# Mutating a nanobody against thioredoxin 1

The target is thioredoxin 1 from Pseudomonadota.

Target sequence: MAEIISLGTDNFSRVVNHGLDEAVIYFFASWCRPCRTMRPVFDELVLRGLPSGVSFGIVDIGQAPTIAQTYGIRSVPSVGIFRQGKLLAVVPGEVSIDEVLSRVQRALGPQFL

Starting nanobody, numbered sequentially along the chain: EVQLVESGGGLVQPGGSLRLSCAASGFLFEYRGMSWVRQAPGKGLEWVSYIGFSGKTTNYADSVKGRFTISRDNSKNTLYLQMNSLRAEDTASYYCARGMSPNLNFRVWGQGTLVTVSS

Folding the sequences together gives this model.
Amino acid sequence: MAEIISLGTDNFSRVVNHGLDEAVIYFFASWCRPCRTMRPVFDELVLRGLPSGVSFGIVDIGQAPTIAQTYGIRSVPSVGIFRQGKLLAVVPGEVSIDEVLSRVQRALGPQFL
Amino acid sequence: EVQLVESGGGLVQPGGSLRLSCAASGFLFEYRGMSWVRQAPGKGLEWVSYIGFSGKTTNYADSVKGRFTISRDNSKNTLYLQMNSLRAEDTASYYCARGMSPNLNFRVWGQGTLVTVSS
């Protein structure tokens, strides 16, 4: 149901820090083998949507390494959970969709069930 | 200030058409999906349609599929609902809302525009 915003150095601050309320952002790199396994999990999360209109984005850290540095993203794949530009939680590695949903609910609150 | 302002409602005969508009301001419209929601007199809210931020993804309630078309113009910060083959049961106040909310609990939505479908 939701669409995925392509984020990079040219739009991340404007969109994530100033333009969105809540966002779930997938961090990956083209050279990252486990990212291929985790991408379908993220895509399924996007297809299901989240309550309350959470936005979805992706960042290729190979093309935007300064974003990874700014937020302390030390590994890929990672899912970052943001509110008004603040990174609330990081879900690193290959995880199930249920684990991602649980972490989103924990970080953003029960109204996002 | 974040605002959504609907317009284009009115009185129309069954089988007729109307085009609703929703003017958005105070936020990055081009990065936000948008919904139309309606409320018939004396009834609860009913989700009508959704459009993704790029305009490529659309969804409709079964009650309006094939008759209503949601669209957007990101250069004008405007959301549209083209309503064709209108029926009496389409009579409602129509609201635009920012985002998608399965329980219809939107943080940002407009004041509504009334559509009356009557002989």
């Amino acid at each position: 149901m939701a669409e995925i915003i392509s984020l990079g150095t040219d739009n991340f601050s404007r969109v994530v820090n100033h333009g969105l309320d809540e966002a779930v952002i997938y961090f990956f790199a083209s050279w990252c083998r486990p990212c291929r396994t985790m991408r379908p999990v993220f895509d399924e999360l996007v297809l299901r949507g989240l309550p309350s209109g959470v936005s979805f984005g992706i960042v290729d850290i190979g093309q935007a390494p300064t974003i990874a540095q700014t937020y302390g993203i030390r590994s890929v794949p990672s899912v970052g959970i943001f509110r008004q530009g603040k990174l609330l939680a990081v879900v690193p590695g290959e995880v199930s969709i249920d684990e991602v949903l649980s972490r989103v609910q924990r970080a953003l609150g029960p109204q996002f069930l | 200030e974040v605002q959504l302002v609907e317009s284009g409602g009115g009185l129309v005969q069954p089988g007729g058409s109307l085009r609703l508009s929703c003017a958005a301001s105070g936020f990055l419209f081009e990065y936000r999906g948008m919904s139309w929601v309606r409320q018939a007199p004396g009834k609860g809210l009913e989700w009508v349609s959704y459009i993704g931020f790029s305009g490529k993804t659309t969804n409709y309630a079964d009650s309006v599929k094939g008759r209503f078309t949601i669209s957007r113009d990101n250069s004008k910060n405007t959301l549209y609902l083209q309503m064709n083959s209108l029926r009496a049961e389409d009579t409602a106040s129509y609201y635009c809302a920012r985002g998608m909310s399965p329980n219809l609990n939107f943080r940002v939505w407009g004041q509504g525009t009334l559509v009356t479908v009557s002989s």

Every structure and binding outcome here comes from computation, and none has been measured.

## CDR contacts with the target's N-terminal region

What does p.Tyr31Gln/p.Tyr50Met/p.Phe53Tyr do to the starting nanobody?

Predicted affinity is far lower. Originally, binder Tyr31 rests against target Ile5 and Val15, Tyr50 against target Met1, and Phe53 along target Glu3, Ile4 and Ile5. The mutant cannot be placed reliably, so its contacts are unknown. Added polarity may suit this largely hydrophobic surface poorly.

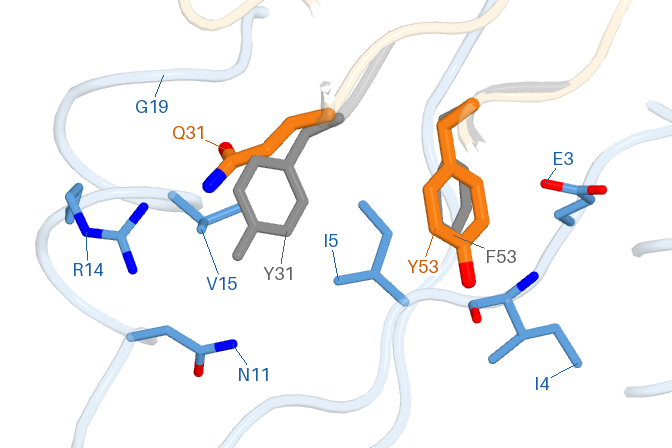
Mutations p.Phe53Tyr/p.Tyr31Gln overlaid on the earlier pose near target Glu3, Ile5 and Val15, with old side chains gray, new ones orange and target residues blue. Only one of the repeated predictions is pictured each time, with dashes for its possible hydrogen bonds; some don't hold up in repeat predictions, and the text doesn't count them.

How does the starting design respond to p.Arg32Val/p.Arg107Asn?

Its predicted affinity falls sharply. Binder Arg32 and Arg107 form salt bridges with target Asp21 and Glu22, respectively. The mutant has no trustworthy pose, but neutral side chains cannot make those bridges, which suggests that this acidic pair favors positive partners.

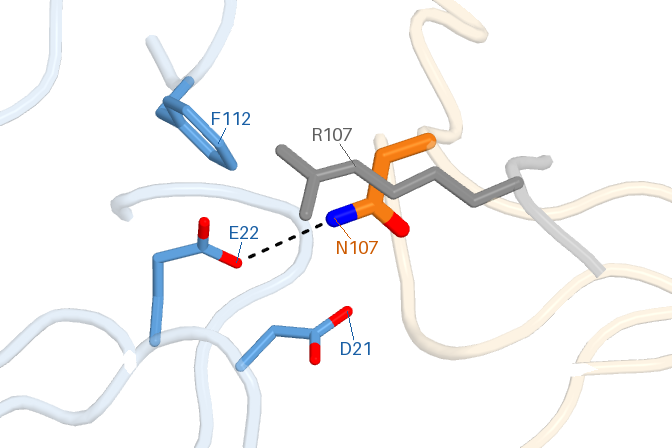
Mutation p.Arg107Asn beside target Asp21, Glu22 and Phe112.

What follows from p.Tyr31Gly/p.Tyr50Pro?

Predicted affinity is much lower. The mutations remove the rings that cover target Ile5, Val15 and Met1, and no dependable binding mode emerges. Lost packing is a plausible cause, though neither mutation can be blamed individually.

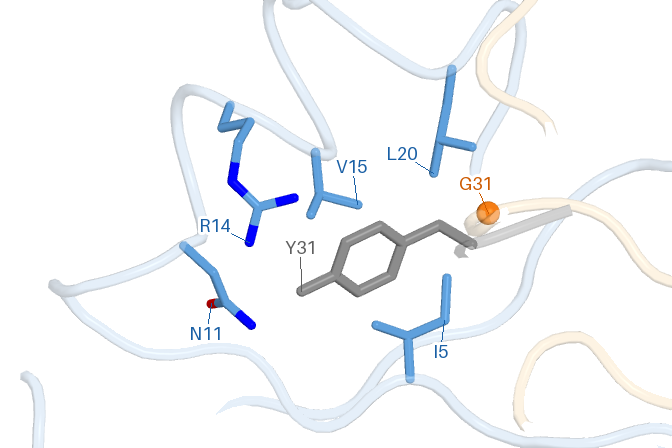
Mutation p.Tyr31Gly near target Ile5, Val15 and Leu20.

How does p.Gly52Ala/p.Ser54Asn fare in CDR2?

This mutant has lower predicted affinity. Binder Gly52 only grazes target Glu3, while Ser54 hydrogen-bonds to it through both backbone and side chain. Larger residues might disturb this turn, but the mutant's placement is too uncertain to tell.

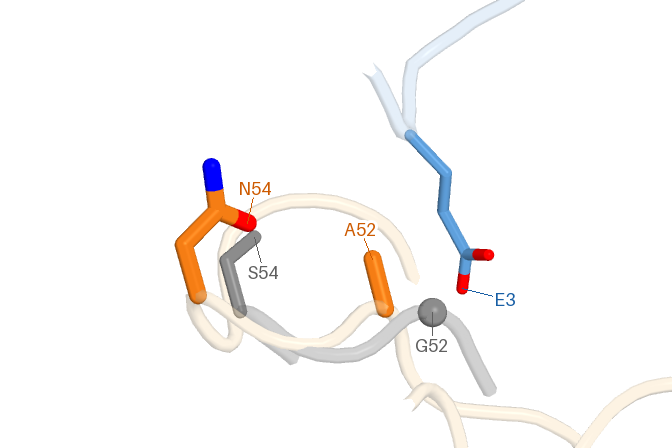
Mutations p.Ser54Asn/p.Gly52Ala around target Glu3.

Which way does p.Tyr31Trp/p.Thr57Val move the prediction?

It moves to far lower predicted affinity, with no reliable pose. Valine lacks the hydroxyl that binder Thr57 offers target Glu3, and tryptophan may fit less well than tyrosine against target Ile5 and Val15.

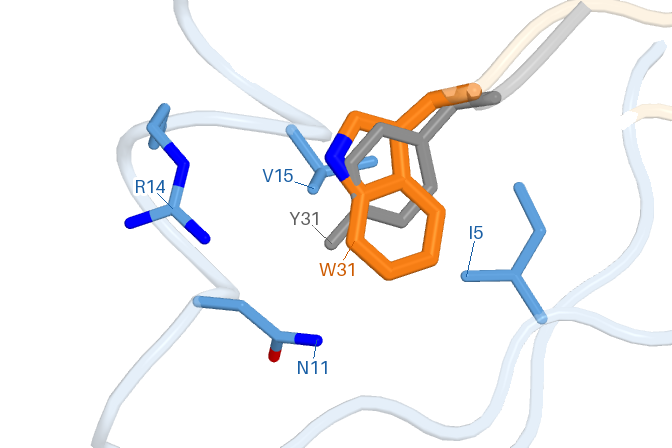
Mutation p.Tyr31Trp among target Ile5, Asn11, Arg14 and Val15.

What happens with two new glutamates, p.Leu28Glu/p.Tyr31Glu?

Predicted affinity drops steeply, so the starting nanobody remains the best design so far. Binder Leu28 normally lies against target Arg14 and Gly19, and Tyr31 against target Ile5 and Val15. The new contacts cannot be established, but burying carboxylates may cost more than any attraction to the target arginine repays.

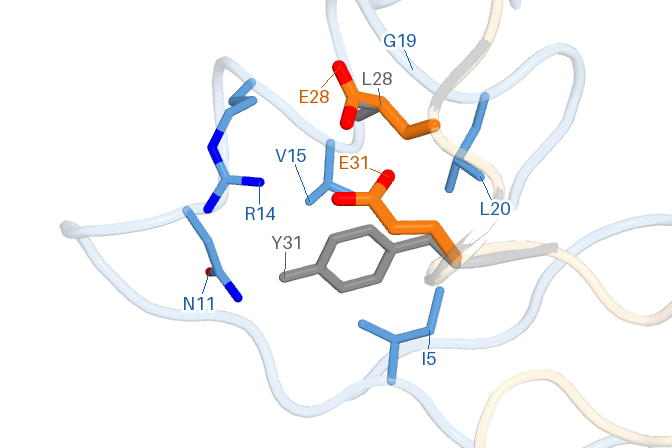
Mutations p.Tyr31Glu/p.Leu28Glu overlaid on the earlier pose near target Ile5, Arg14, Val15 and Gly19.

## Around target Met1, Pro51 and the acidic residues

What is the effect of p.Tyr50Lys/p.Pro102Arg?

Predicted affinity is higher, and both mutations are carried forward. The binder gives up Tyr50's packing on target Met1 and Pro102's faint contact with target Pro51, and neither new residue finds a consistent partner. Elsewhere, binder Leu28 gains packing on target Val15, and Arg107 a salt bridge to target Asp21. The benefit may be indirect, as contacts at the mutated positions do not explain it.

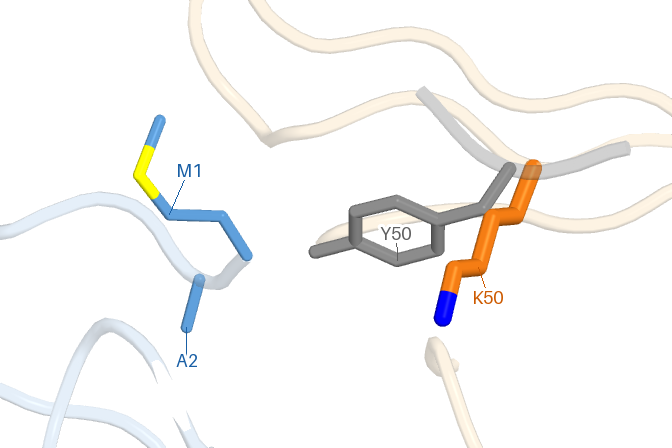
Mutation p.Tyr50Lys near target Met1 and Ala2.

How does p.Arg32Gln/p.Thr57Asn compare with the best design so far?

Its predicted affinity is lower. Binder Arg32 pairs with target Asp21 and hydrogen-bonds to the target's Gly19 backbone, whereas glutamine makes only glancing contacts. Binder Asn57 still leans on target Glu3 but lacks threonine's hydrogen bonds. A new bond from binder Asn105 to the backbone of target Gln111 apparently cannot compensate.

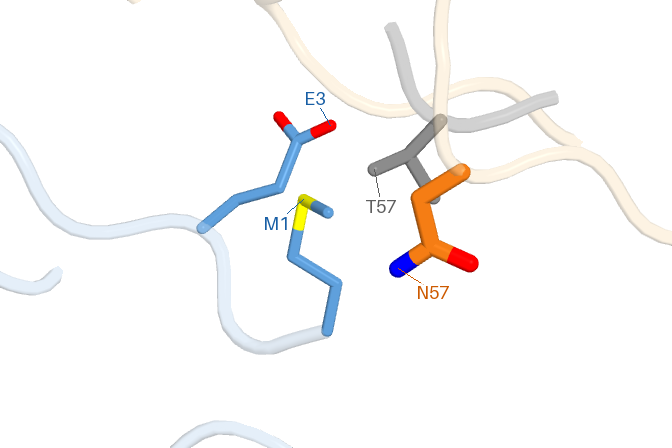
Mutation p.Thr57Asn beside target Met1 and Glu3.

What comes of p.Arg32His/p.Arg102Asp/p.Asn103Met?

Predicted affinity goes down. Binder His32 keeps the bond to target Gly19 and packs against target Leu20, but its salt bridge to Asp21 is gone. Binder Met103 gains packing on target Pro51, while position 102 has no stable contact before or after. The missing bridge is a reasonable suspect, although this mutant does not isolate it.

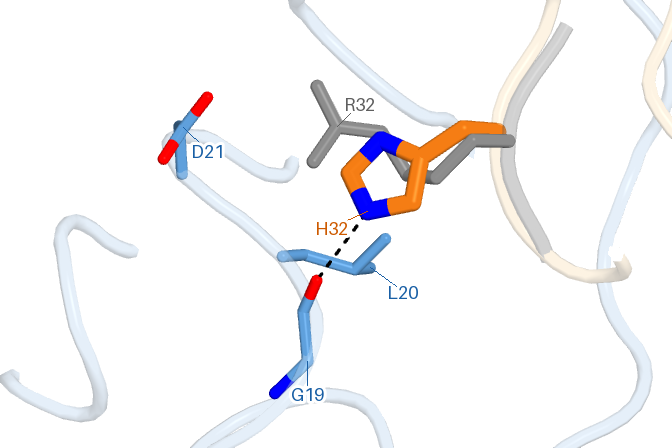
Mutation p.Arg32His with target Gly19, Leu20 and Asp21.

Where does p.Gly33Ala/p.Met100Asn/p.Arg107Lys leave the design?

With higher predicted affinity, it becomes the best design so far. Binder position 33 still has no lasting contact, and Asn100 brushes target Ala2, Gly53 and Val54 instead of Met1. Binder Lys107 keeps the bridge to target Glu22 but not to Asp21.

These changes offer little explanation, so gains elsewhere may matter. Binder Arg32 now packs against target Leu20, Thr57 bonds to the target's Met1 backbone, and Asn103 bonds to target Ser52.

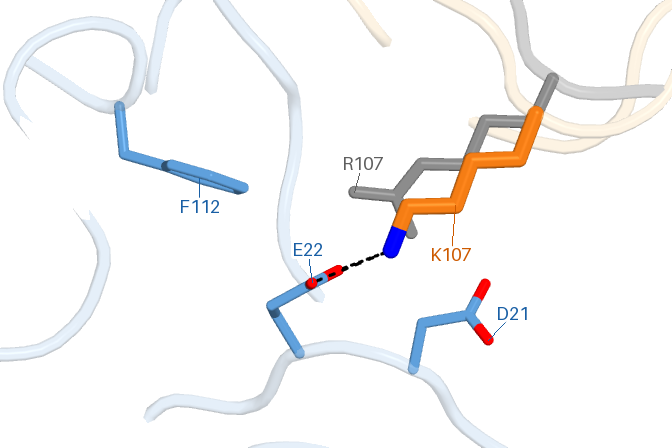
Mutation p.Arg107Lys near target Asp21, Glu22 and Phe112.

## CDR2 at target Glu3, and the flanking loops

What does p.Lys50Pro/p.Ser54Thr change?

It raises predicted affinity, and both mutations are kept. Binder Thr54 preserves serine's hydrogen bonds to target Glu3 and adds packing, plausibly through its extra methyl group. Neither lysine nor proline at binder position 50 engages the target steadily.

Elsewhere, binder Ser101 switches its hydrogen bond from the backbone of target Pro51 to that of Ser52, while binder Lys56 and Thr57 lose bonds to target Glu3 and Met1, respectively. Proline also appeared in the unfavorable p.Tyr31Gly/p.Tyr50Pro mutant, so a poor combination need not condemn each member.

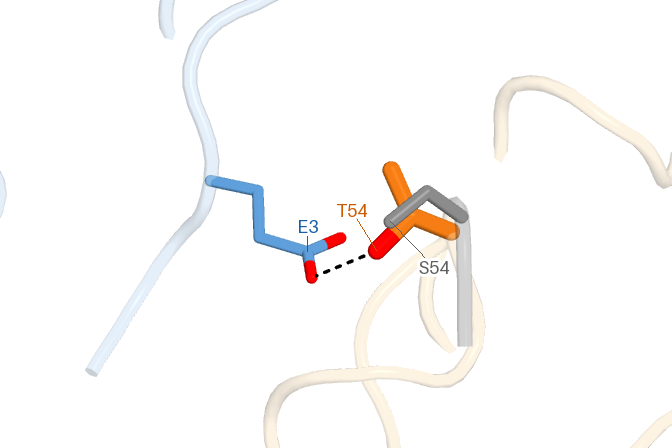
Mutation p.Ser54Thr next to target Glu3.

How does p.Thr54Ser/p.Asn103Asp turn out?

Predicted affinity is lower. Binder Ser54 retains the hydrogen bonds to target Glu3 without threonine's packing. Binder Asp103 stays against target Pro51 but loses its backbone bond there. Binder Arg102 also stops packing on that proline, although Ser101 gains a bond to it. Either loop could account for the decline.

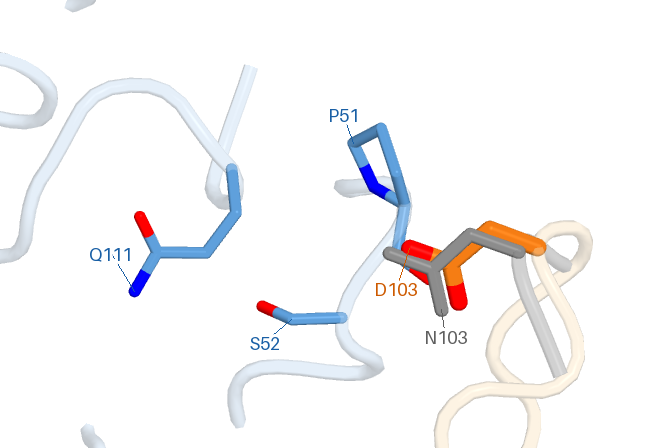
Mutation p.Asn103Asp near target Pro51, Ser52 and Gln111.

What is the result of p.Leu28Pro/p.Thr54Ser/p.Lys107Arg?

The result is lower predicted affinity. Binder Leu28 spans target Arg14, Val15 and Gly19, but proline reaches only Gly19. Target Glu3 loses packing from binder position 54 and a backbone bond from Thr57. Binder Arg107 adds a bridge to target Asp21, yet sits near the like charge of target Arg83.

New polar contacts include a salt bridge from binder Glu30 to target Arg14 and a hydrogen bond from Tyr31 to target Asn11, but they seem insufficient to offset the losses.

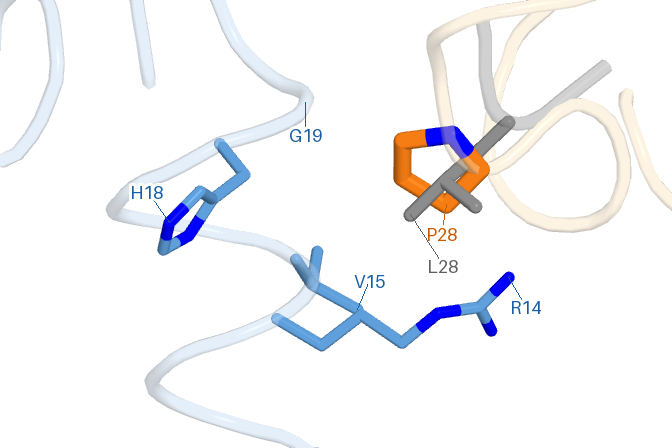
Mutation p.Leu28Pro beside target Arg14, Val15, His18 and Gly19.

How does the design take p.Phe53Gln/p.Lys56Ser?

Its predicted affinity decreases. Both new residues add hydrogen bonds to target Glu3, which binder Lys56 only skimmed. However, glutamine lacks phenylalanine's packing on target Ile4 and Ile5, and binder Leu28 loses its packing on target Gly19. Covering the isoleucines may be worth more than extra hydrogen bonds, which must compete with water.

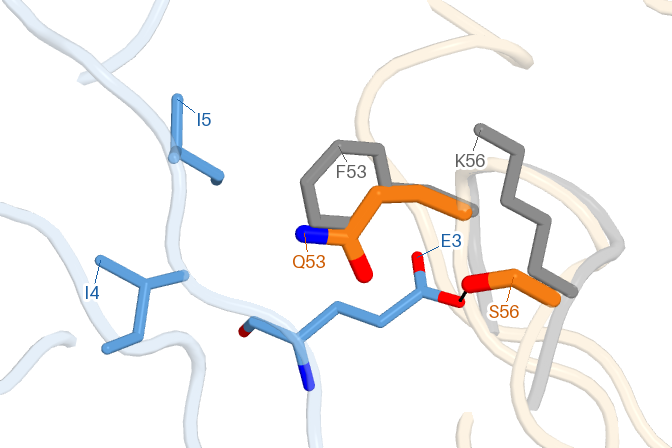
Mutations p.Phe53Gln/p.Lys56Ser along target Glu3, Ile4 and Ile5.

## CDR3 and the target surface around Pro51

What happens with p.Phe53Val/p.Asn100Asp/p.Arg102Thr?

Predicted affinity is far lower. In the best design so far, binder Arg102 now lies along target Leu50 and Pro51 and bonds to the backbones of target Arg48 and Pro51. Threonine keeps only the Pro51 backbone bond. Binder Val53, though hydrophobic, no longer packs on target Ile4 or Ile5, and position 100 remains marginal. Lost packing in both loops probably contributes.

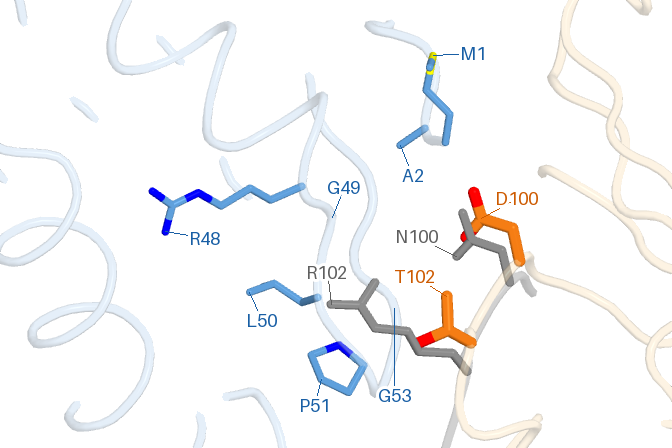
Mutations p.Arg102Thr/p.Asn100Asp with target Met1, Ala2, Arg48, Leu50 and Pro51.

How does p.Tyr31His/p.Arg98Gly/p.Ser101Gly perform?

It shows a large fall in predicted affinity. Binder His31 keeps target Ile5 but loses Val15, and Gly98 cannot replace arginine's salt bridge to target Asp21. Binder Gly101 merely grazes target Pro51, whereas serine bonded to and packed against target Ser52. Binder Arg32 and Arg102 also lose contacts with target Leu20 and Arg48, respectively, suggesting a broadly loosened interface.

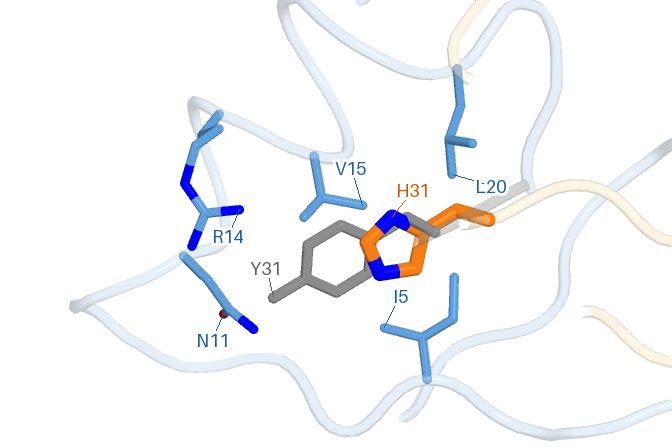
Mutation p.Tyr31His near target Ile5, Val15 and Leu20.

What does p.Lys56Arg/p.Arg102Ala do?

It lowers predicted affinity and is not kept. Binder position 56 scarcely meets target Glu3 with either residue. Binder Ala102 retains the backbone bond to target Pro51, but loses arginine's packing and its bond to target Arg48. Binder Asn103 also loses its backbone bond to target Pro51. The contacts point toward position 102, although it is not changed alone.

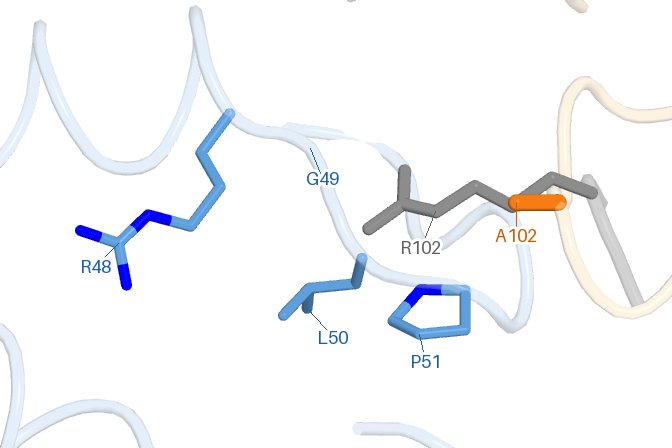
Mutation p.Arg102Ala beside target Arg48, Gly49, Leu50 and Pro51.

## The whole interface

The best design overall carries p.Gly33Ala/p.Tyr50Pro/p.Ser54Thr/p.Met100Asn/p.Pro102Arg/p.Arg107Lys. Its predicted affinity is far higher than the starting nanobody's, and its interface is modelled with confidence.

Final sequence: EVQLVESGGGLVQPGGSLRLSCAASGFLFEYRAMSWVRQAPGKGLEWVSPIGFTGKTTNYADSVKGRFTISRDNSKNTLYLQMNSLRAEDTASYYCARGNSRNLNFKVWGQGTLVTVSS

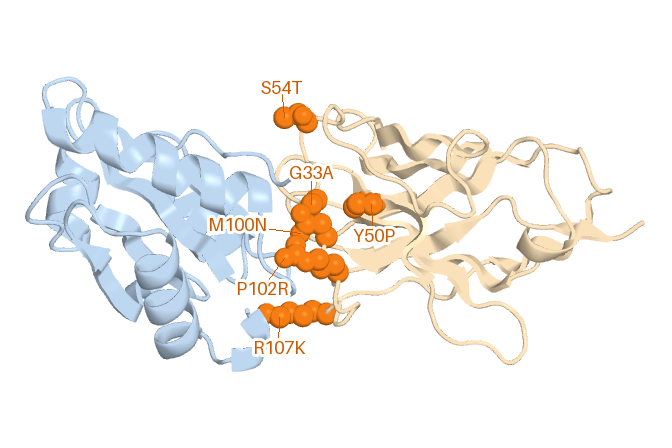
The final complex, with the target pale blue, the binder pale orange and side chains that differ from the start as orange spheres.

What does this target want from a binder?

Because the mutations come in groups, individual preferences are inferences. The predictions favor substantial hydrophobic or aromatic side chains over the target's Ile4, Ile5 and Val15, supplied by binder Leu28, Tyr31 and Phe53. Around target Glu3, they favor threonines at binder positions 54 and 57, which combine hydrogen bonding with packing.

The target's acidic pair favors positive partners: binder Arg32 and Arg98 for Asp21, and binder Lys107 for Glu22. Along target Arg48 to Ser52, the favored arrangement has binder Ser101, a long Arg102 and Asn103 packing closely and bonding to the target backbone. Binder positions 33, 50 and 100 need no firm target contact.

The predictions argue against shortening or adding polarity to the hydrophobic contacts, removing the charges that face target Asp21 and Glu22, trimming binder Arg102, or giving up packing in exchange for extra polar contacts.